# Fitting a minibinder to D,D-heptose 1,7-bisphosphate phosphatase

This site on D,D-heptose 1,7-bisphosphate phosphatase posed a problem of mixed chemistry. A tryptophan, a leucine and several prolines offered surfaces to shield from water, while nearby arginines needed either water or polar partners. An 88-residue minibinder had to accommodate both.

Target sequence: MSRVGAVLFDRDGTLVHDVPYNADPDLVRPVEGAREALGALRARGVRTGVVTNQSGVARGLLTVADVRRVNQRVDALLGPFDVWAVCPHGPGDGCPCRKPRPGMILWAAGRLRTDPADCVVIGDIGADVEAARRAGAHGILVPTPRTRPEETAAAAHVAPDLATAVRAVLDGPPWRRTAAARPPGAGGGEAADVTGRRA

Starting binder: GRLEAYKEIFEVLLSYLSKEGGIDVSELKKKSENANEEEMEKLLSEAVKILSDLDVKPSIWAKAVAEIHKVFDKYGLDPQDFHLILFA

Folding the sequences together gives this model.
Amino acid sequence: MSRVGAVLFDRDGTLVHDVPYNADPDLVRPVEGAREALGALRARGVRTGVVTNQSGVARGLLTVADVRRVNQRVDALLGPFDVWAVCPHGPGDGCPCRKPRPGMILWAAGRLRTDPADCVVIGDIGADVEAARRAGAHGILVPTPRTRPEETAAAAHVAPDLATAVRAVLDGPPWRRTAAARPPGAGGGEAADVTGRRA
Amino acid sequence: GRLEAYKEIFEVLLSYLSKEGGIDVSELKKKSENANEEEMEKLLSEAVKILSDLDVKPSIWAKAVAEIHKVFDKYGLDPQDFHLILFA
Repeated sequence: MSRVGAVLFDRDGTLVHDVPYNADPDLVRPVEGAREALGALRARGVRTGVVTNQSGVARGLLTVADVRRVNQRVDALLGPFDVWAVCPHGPGDGCPCRKPRPGMILWAAGRLRTDPADCVVIGDIGADVEAARRAGAHGILVPTPRTRPEETAAAAHVAPDLATAVRAVLDGPPWRRTAAARPPGAGGGEAADVTGRRA
Repeated sequence: GRLEAYKEIFEVLLSYLSKEGGIDVSELKKKSENANEEEMEKLLSEAVKILSDLDVKPSIWAKAVAEIHKVFDKYGLDPQDFHLILFA
């Protein structure tokens, strides 16, 4: 009943190593362990999707076709994903979809016939987890060296790597495990990793 | 076909603008009556922008999106890249 129905991933810095404004599918490099993590989700019937900000389009550095070609390569390496959502806009464009706005997450959840509250968004910056919050979904931050320390400190759930984030989704996400596992003496307990925040 | 689906999706969006924002949608509805596909794409994007600016609850957004997907199902249309039109 309370299992996660879908995981929605950021692309760059989460599923694949970040290459700024990448238009070349041959430069796509999956993060270590990504293939196995996605396989584990799919084996358990969890739907998968990608939601990605691609401001290179608004900046004239990429076309939508360039983004599509790189996404097709990501799908060949790590897919099949059940949904793809792309925001081609820049920060000042006022669109509903650029994270931290929730539009892509809500669209993807609807495409998957999944309540946003049963979705988990996994990404490497604060915009990813804030978009999840605004959508009524759950967020797990998997930081990179580029992630700001204040983003990590502010995130409700942090995992050290993608494999750990996915294992937490499969084995009992912290927002459900913490509620279910509130025995006497646990209420002031230490925050842990993605399975619970460590103090 | 696609034009008819777009007009139904637009009616879904207008109902949310009216109910959630108290917006008089009569002029928008009138514009859609004789619109072609390209004109409907612009009207859809306009309606979504207005709805987004109303700052409605996530659950309201989710209902609107679910109704939009039901229209695609009704017409046998693939919604794959429709978010690019809707969020234009």

All structures here were predicted, and every binding outcome was computed from them rather than measured. Each mutant was made from and compared with the parent, meaning the best design at that point.

## The arginines and the neighbouring strand

Predicted binding fell sharply after H69Q. The histidine, on binder helix 4, had rested against target W107, G110 and R111. Glutamine kept the polarity but lacked the flat ring, which may have mattered, although the model could not place this mutant reliably.

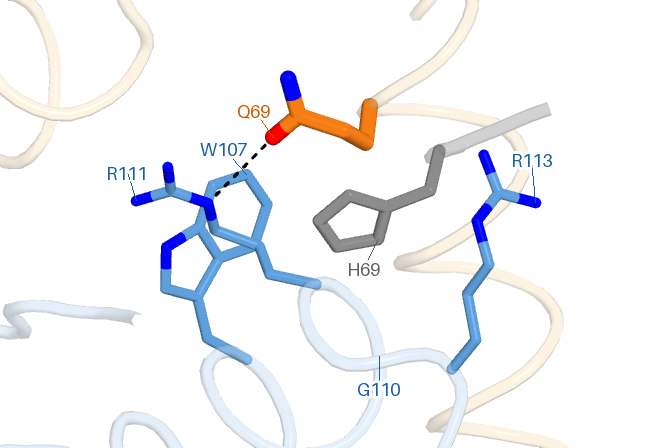
H69Q beside target W107, G110, R111 and R113, with the old side chain gray, the new one orange and target residues blue. Throughout, dashed lines are the polar contacts of just the one model drawn; the text follows the consensus of the predictions, so the two can differ.

The L84R mutant was expected to bind far more weakly than the parent. Leucine on binder helix 5 had covered target P88, whereas arginine found no lasting partner, perhaps because its charge suited that nonpolar spot poorly. Binder F82 also lost target W107, and binder H83 lost target A85.

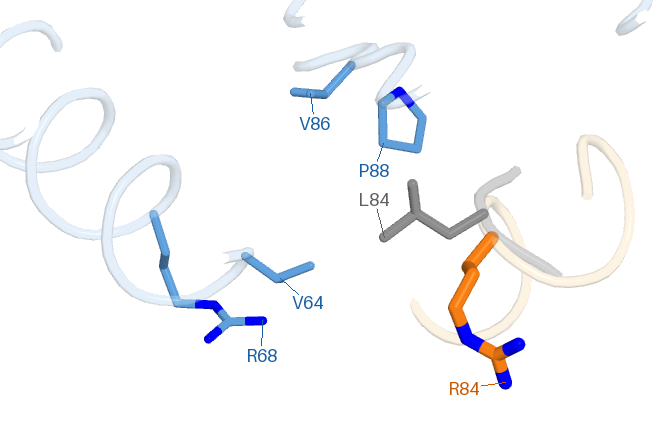
L84R with target V64, R68, V86 and P88.

According to the prediction, A62R/H83A made the binder much worse at holding the target. Binder A62 had touched target P116, while binder H83 had lain against target A85, V86 and W107 and hydrogen-bonded to the V86 backbone. No dependable arrangement emerged, and either swap could have been responsible.

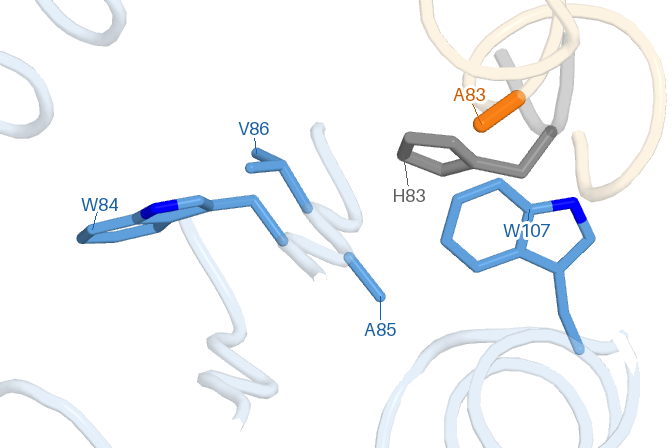
H83A with target W84, A85, V86 and W107.

For D78F/D81G, the affinity forecast was a steep decline. Binder D78, in a loop, had formed a salt bridge with target R111, as binder D81 had with target R68. Removing both negative charges plausibly hurt, but the mutant's placement was too uncertain to tell.

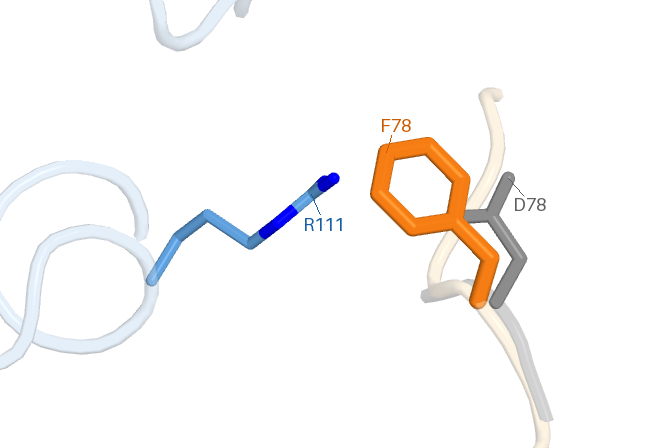
D78F near target R111, with the mutant laid onto the parent's pose.

What H83D/F87W did, basically, was greatly reduce modelled binding. Binder F87 had nestled among target P96, C97, G103 and W107, its backbone hydrogen-bonded to target H89. Tryptophan may have been too bulky there, or aspartate at binder position 83 costly to bury. Without a trustworthy pose, both remained guesses.

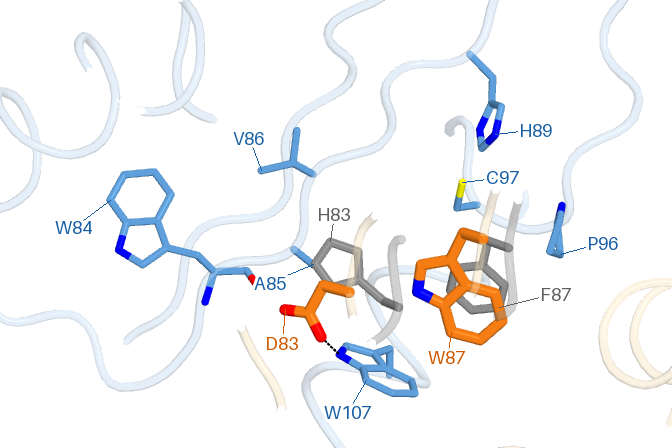
H83D/F87W with target W84, A85, V86, H89, P96, C97 and W107.

Relative to the parent, H69N/Q80E severely weakened the computed association. Binder N69 hydrogen-bonded to the backbone of target G110 and still touched R111, but no longer reached W107. Binder E80 only grazed target R68 and W84, where glutamine had made no regular contact. The starting design remained the parent.

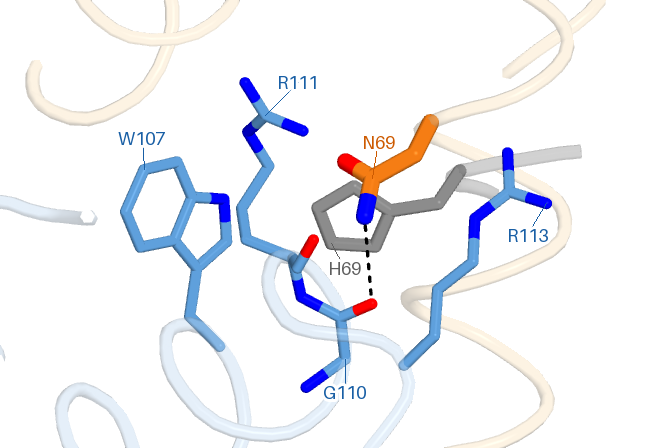
H69N with target W107, G110, R111 and R113.

## The tryptophan helix and its flanks

Predicted binding improved after V65F, and this mutant became the parent. On binder helix 4, phenylalanine met the same target residues as valine had, L106 and W107. Its larger ring probably covered those hydrophobic side chains more completely, so a gain did not require a new partner.

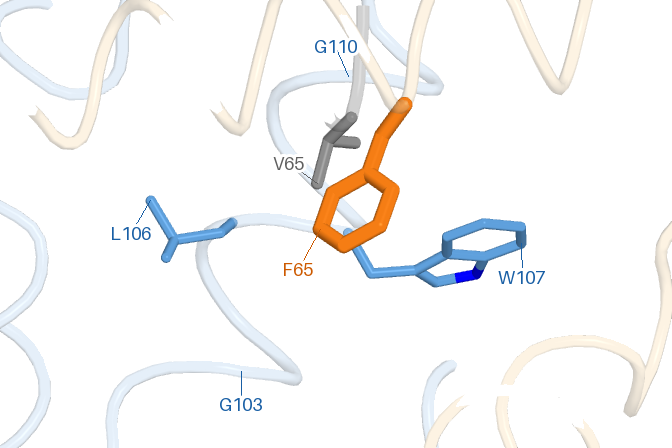
V65F with target G103, L106, W107 and G110.

The D81W mutant was expected to bind on par with the parent and was not kept. It traded the salt bridge to target R68 for packing against R68 and V86. The added contact surface may have roughly repaid the lost charge pairing.

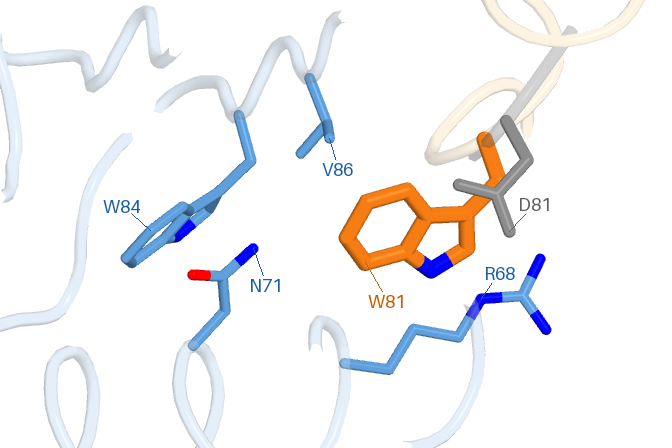
D81W with target R68, N71, W84 and V86.

According to the prediction, A62L made the binder no better or worse at holding the target. Leucine kept alanine's contact with target P116 and also reached A109. There seemed to be spare room here but little reward for filling it, and alanine stayed.

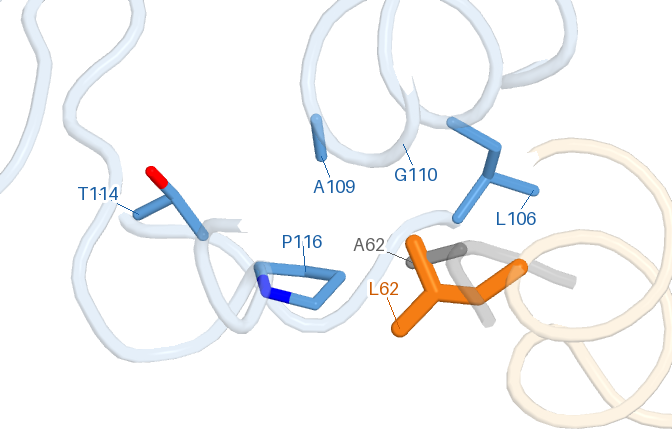
A62L with target L106, A109, G110, T114 and P116.

For F72I/H83F, the affinity forecast was an improvement, and both swaps were carried forward. Binder I72 reached target W107, whereas F72 had lacked a consistent partner. Binder F83 gave up histidine's contact with target A85 and its hydrogen bond to V86, settling against V86, C97, M104 and W107.

Elsewhere, binder D73 switched its salt bridge from target R113 to R111, and binder Q80 hydrogen-bonded to the target V86 backbone. Binder D81 and F82 lost their holds on target R68 and W107, respectively. Better nonpolar packing may have outweighed the losses, though neither swap could be credited alone.

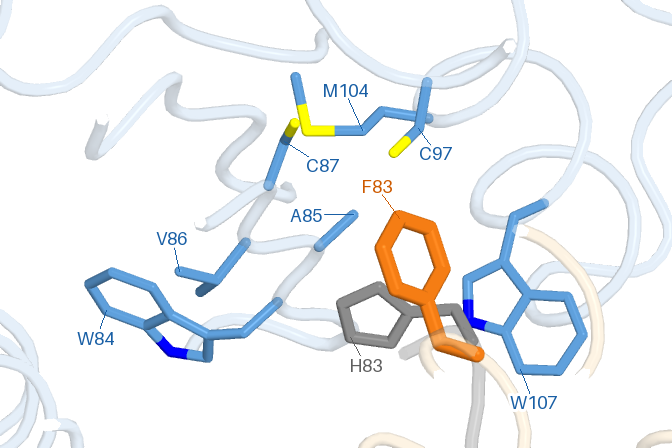
H83F with target W84, A85, V86, C87, C97, M104 and W107.

## Around target L106 and P116

In essence, P58I reduced modelled binding, and it was dropped. Proline, early in binder helix 4, had touched target P116 and A135, while isoleucine touched L106 and A135. Binder S52 gained target P96, and binder H69 gained target G110 and a hydrogen bond to the R111 backbone. These contacts did not explain the decline, but proline's rigidity may have helped start the helix.

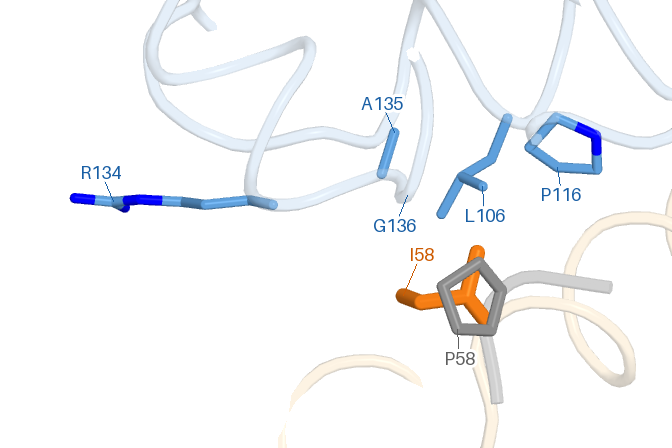
P58I with target L106, P116, R134, A135 and G136.

Relative to the parent, W61K/F82M strengthened the computed association, making it the new parent. Binder K61 lay against target L106 as tryptophan had, presumably through its hydrocarbon stem. Binder M82 made no persistent contact, where F82 had brushed target W107.

Binder K49 and S52, on helix 3, gained target P96, and binder H69 gained target G110, while binder Q80 lost its hydrogen bond. The benefit may have come from a small reseating of the binder, with each swap's share unknown.

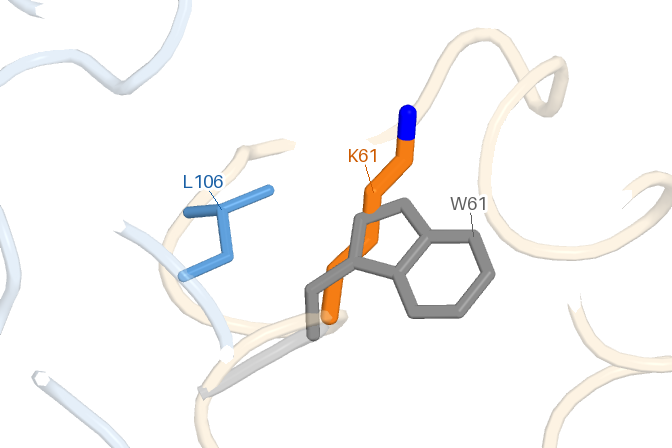
W61K with target L106.

Predicted binding was about unchanged after S59N/A62F, so the parent stood. Binder S59 had skimmed target D115 and P116, and asparagine skimmed only D115. Binder F62 spread beyond target P116 onto A109, G110, R113, T114 and D115. Target R111 also gained a backbone hydrogen bond from binder H69 and contact with binder P79. A wider footprint again brought no evident reward.

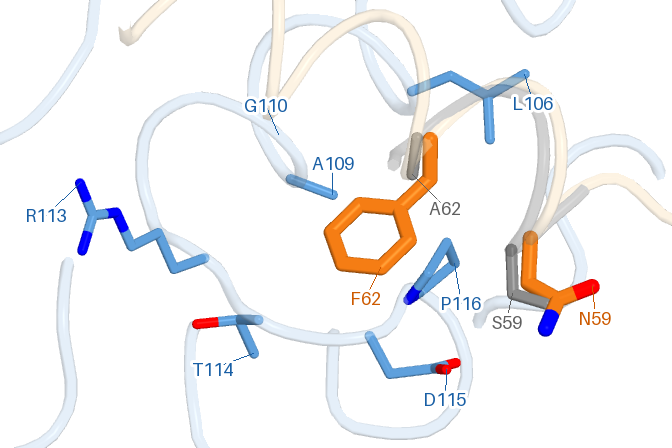
S59N/A62F with target L106, A109, G110, R113, T114, D115 and P116.

## The charged rim and the binder's C-terminus

The K70Y/Q80E mutant was expected to bind much like the parent and was set aside. Binder position 70 hardly reached target R113 with either side chain. Binder E80 turned glancing contacts with target R68 and W84 into a salt bridge with R68, perhaps too exposed to add much. This tolerance hinted that H69N had caused the earlier H69N/Q80E decline, although the backgrounds differed.

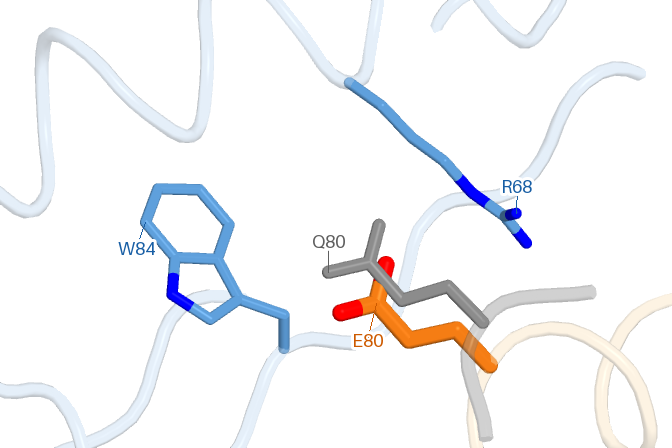
Q80E with target R68 and W84.

According to the prediction, A88V left the binder's hold about the same, and it was not adopted. The terminal alanine had brushed target H89, and valine added only faint contacts with C95 and P96. Binder K70 gained target R113, and binder Q80 gained packing and a backbone hydrogen bond at target V86. Possibly offsetting this, binder S52 and L84 lost target P96 and V64, respectively.

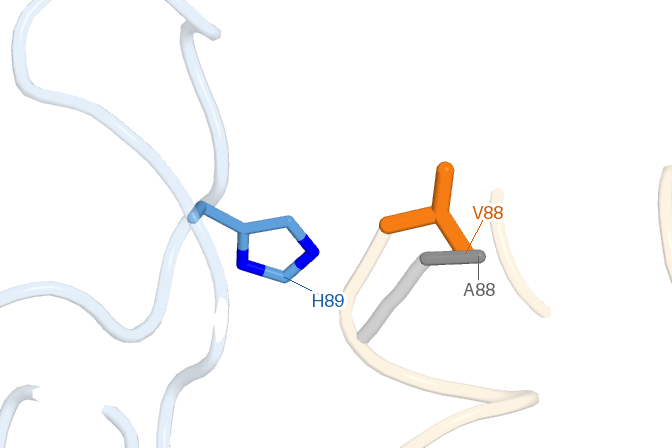
A88V with target H89.

For A88G, the affinity forecast showed no real departure from the parent, which was retained. Glycine grazed target H89 just as alanine had, and binder K70 gained target R113. The terminal methyl group apparently contributed little.

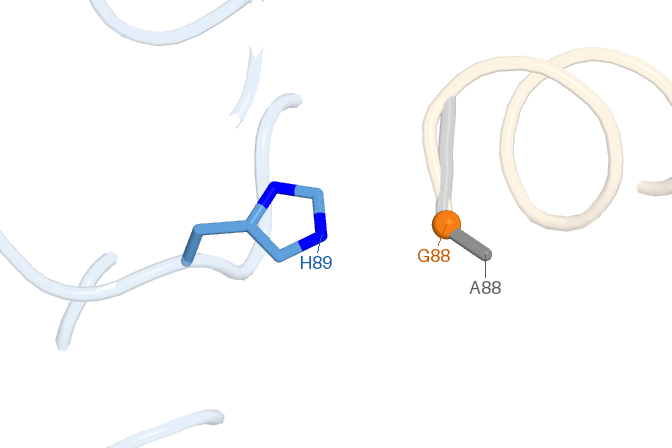
A88G with target H89.

What F83K/A88S did, basically, was leave modelled binding as it was, and neither swap was kept. Binder K83 lost phenylalanine's packing against target V86 and M104, but retained C97 and W107 and hydrogen-bonded to the V86 backbone. Binder S88 still scarcely met target H89. Lysine's long stem and polar tip may together have stood in for the ring.

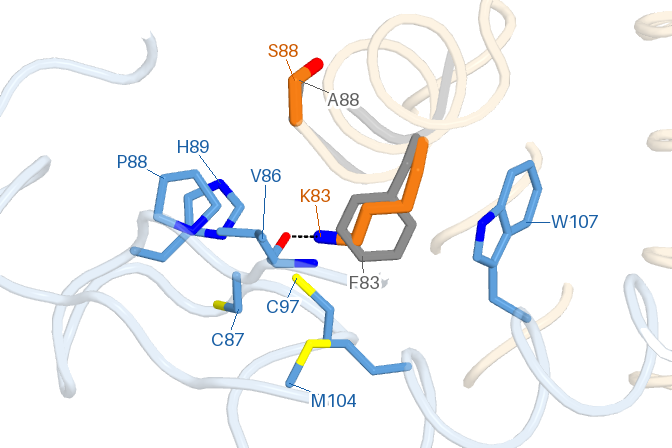
F83K/A88S with target V86, C87, P88, H89, C97, M104 and W107.

## The whole interface

The best design was W61K/V65F/F72I/F82M/H83F. It had a confidently modelled interface and was predicted to bind far better than the start.

Final binder: GRLEAYKEIFEVLLSYLSKEGGIDVSELKKKSENANEEEMEKLLSEAVKILSDLDVKPSIKAKAFAEIHKVIDKYGLDPQDMFLILFA

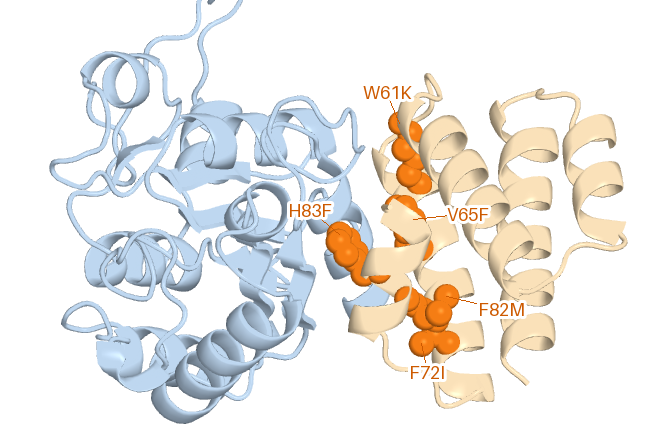
The final complex, with the target pale blue, the binder pale orange and side chains that differ from the start as orange spheres.

The predictions favored a largely hydrophobic enclosure around target W107, built from binder F65, I68, H69, I72, F83, L86 and F87. The clearest preferences on the binder came from single swaps: phenylalanine over valine at 65, histidine over glutamine at 69, proline over isoleucine at 58 and leucine over arginine at 84. Position 83 accepted a ring or a long lysine able to reach target W107. At the rim, the final model paired binder D73 and D81 with target R111 and R68, although tryptophan could replace D81.

Extra hydrophobic bulk at binder position 62 and changes at 88 offered no predicted gain. The predictions argued against amides at 69, against stripping the acids from 78 and 81 together, and against the pairs A62R/H83A and H83D/F87W, both of which put a short side chain at 83.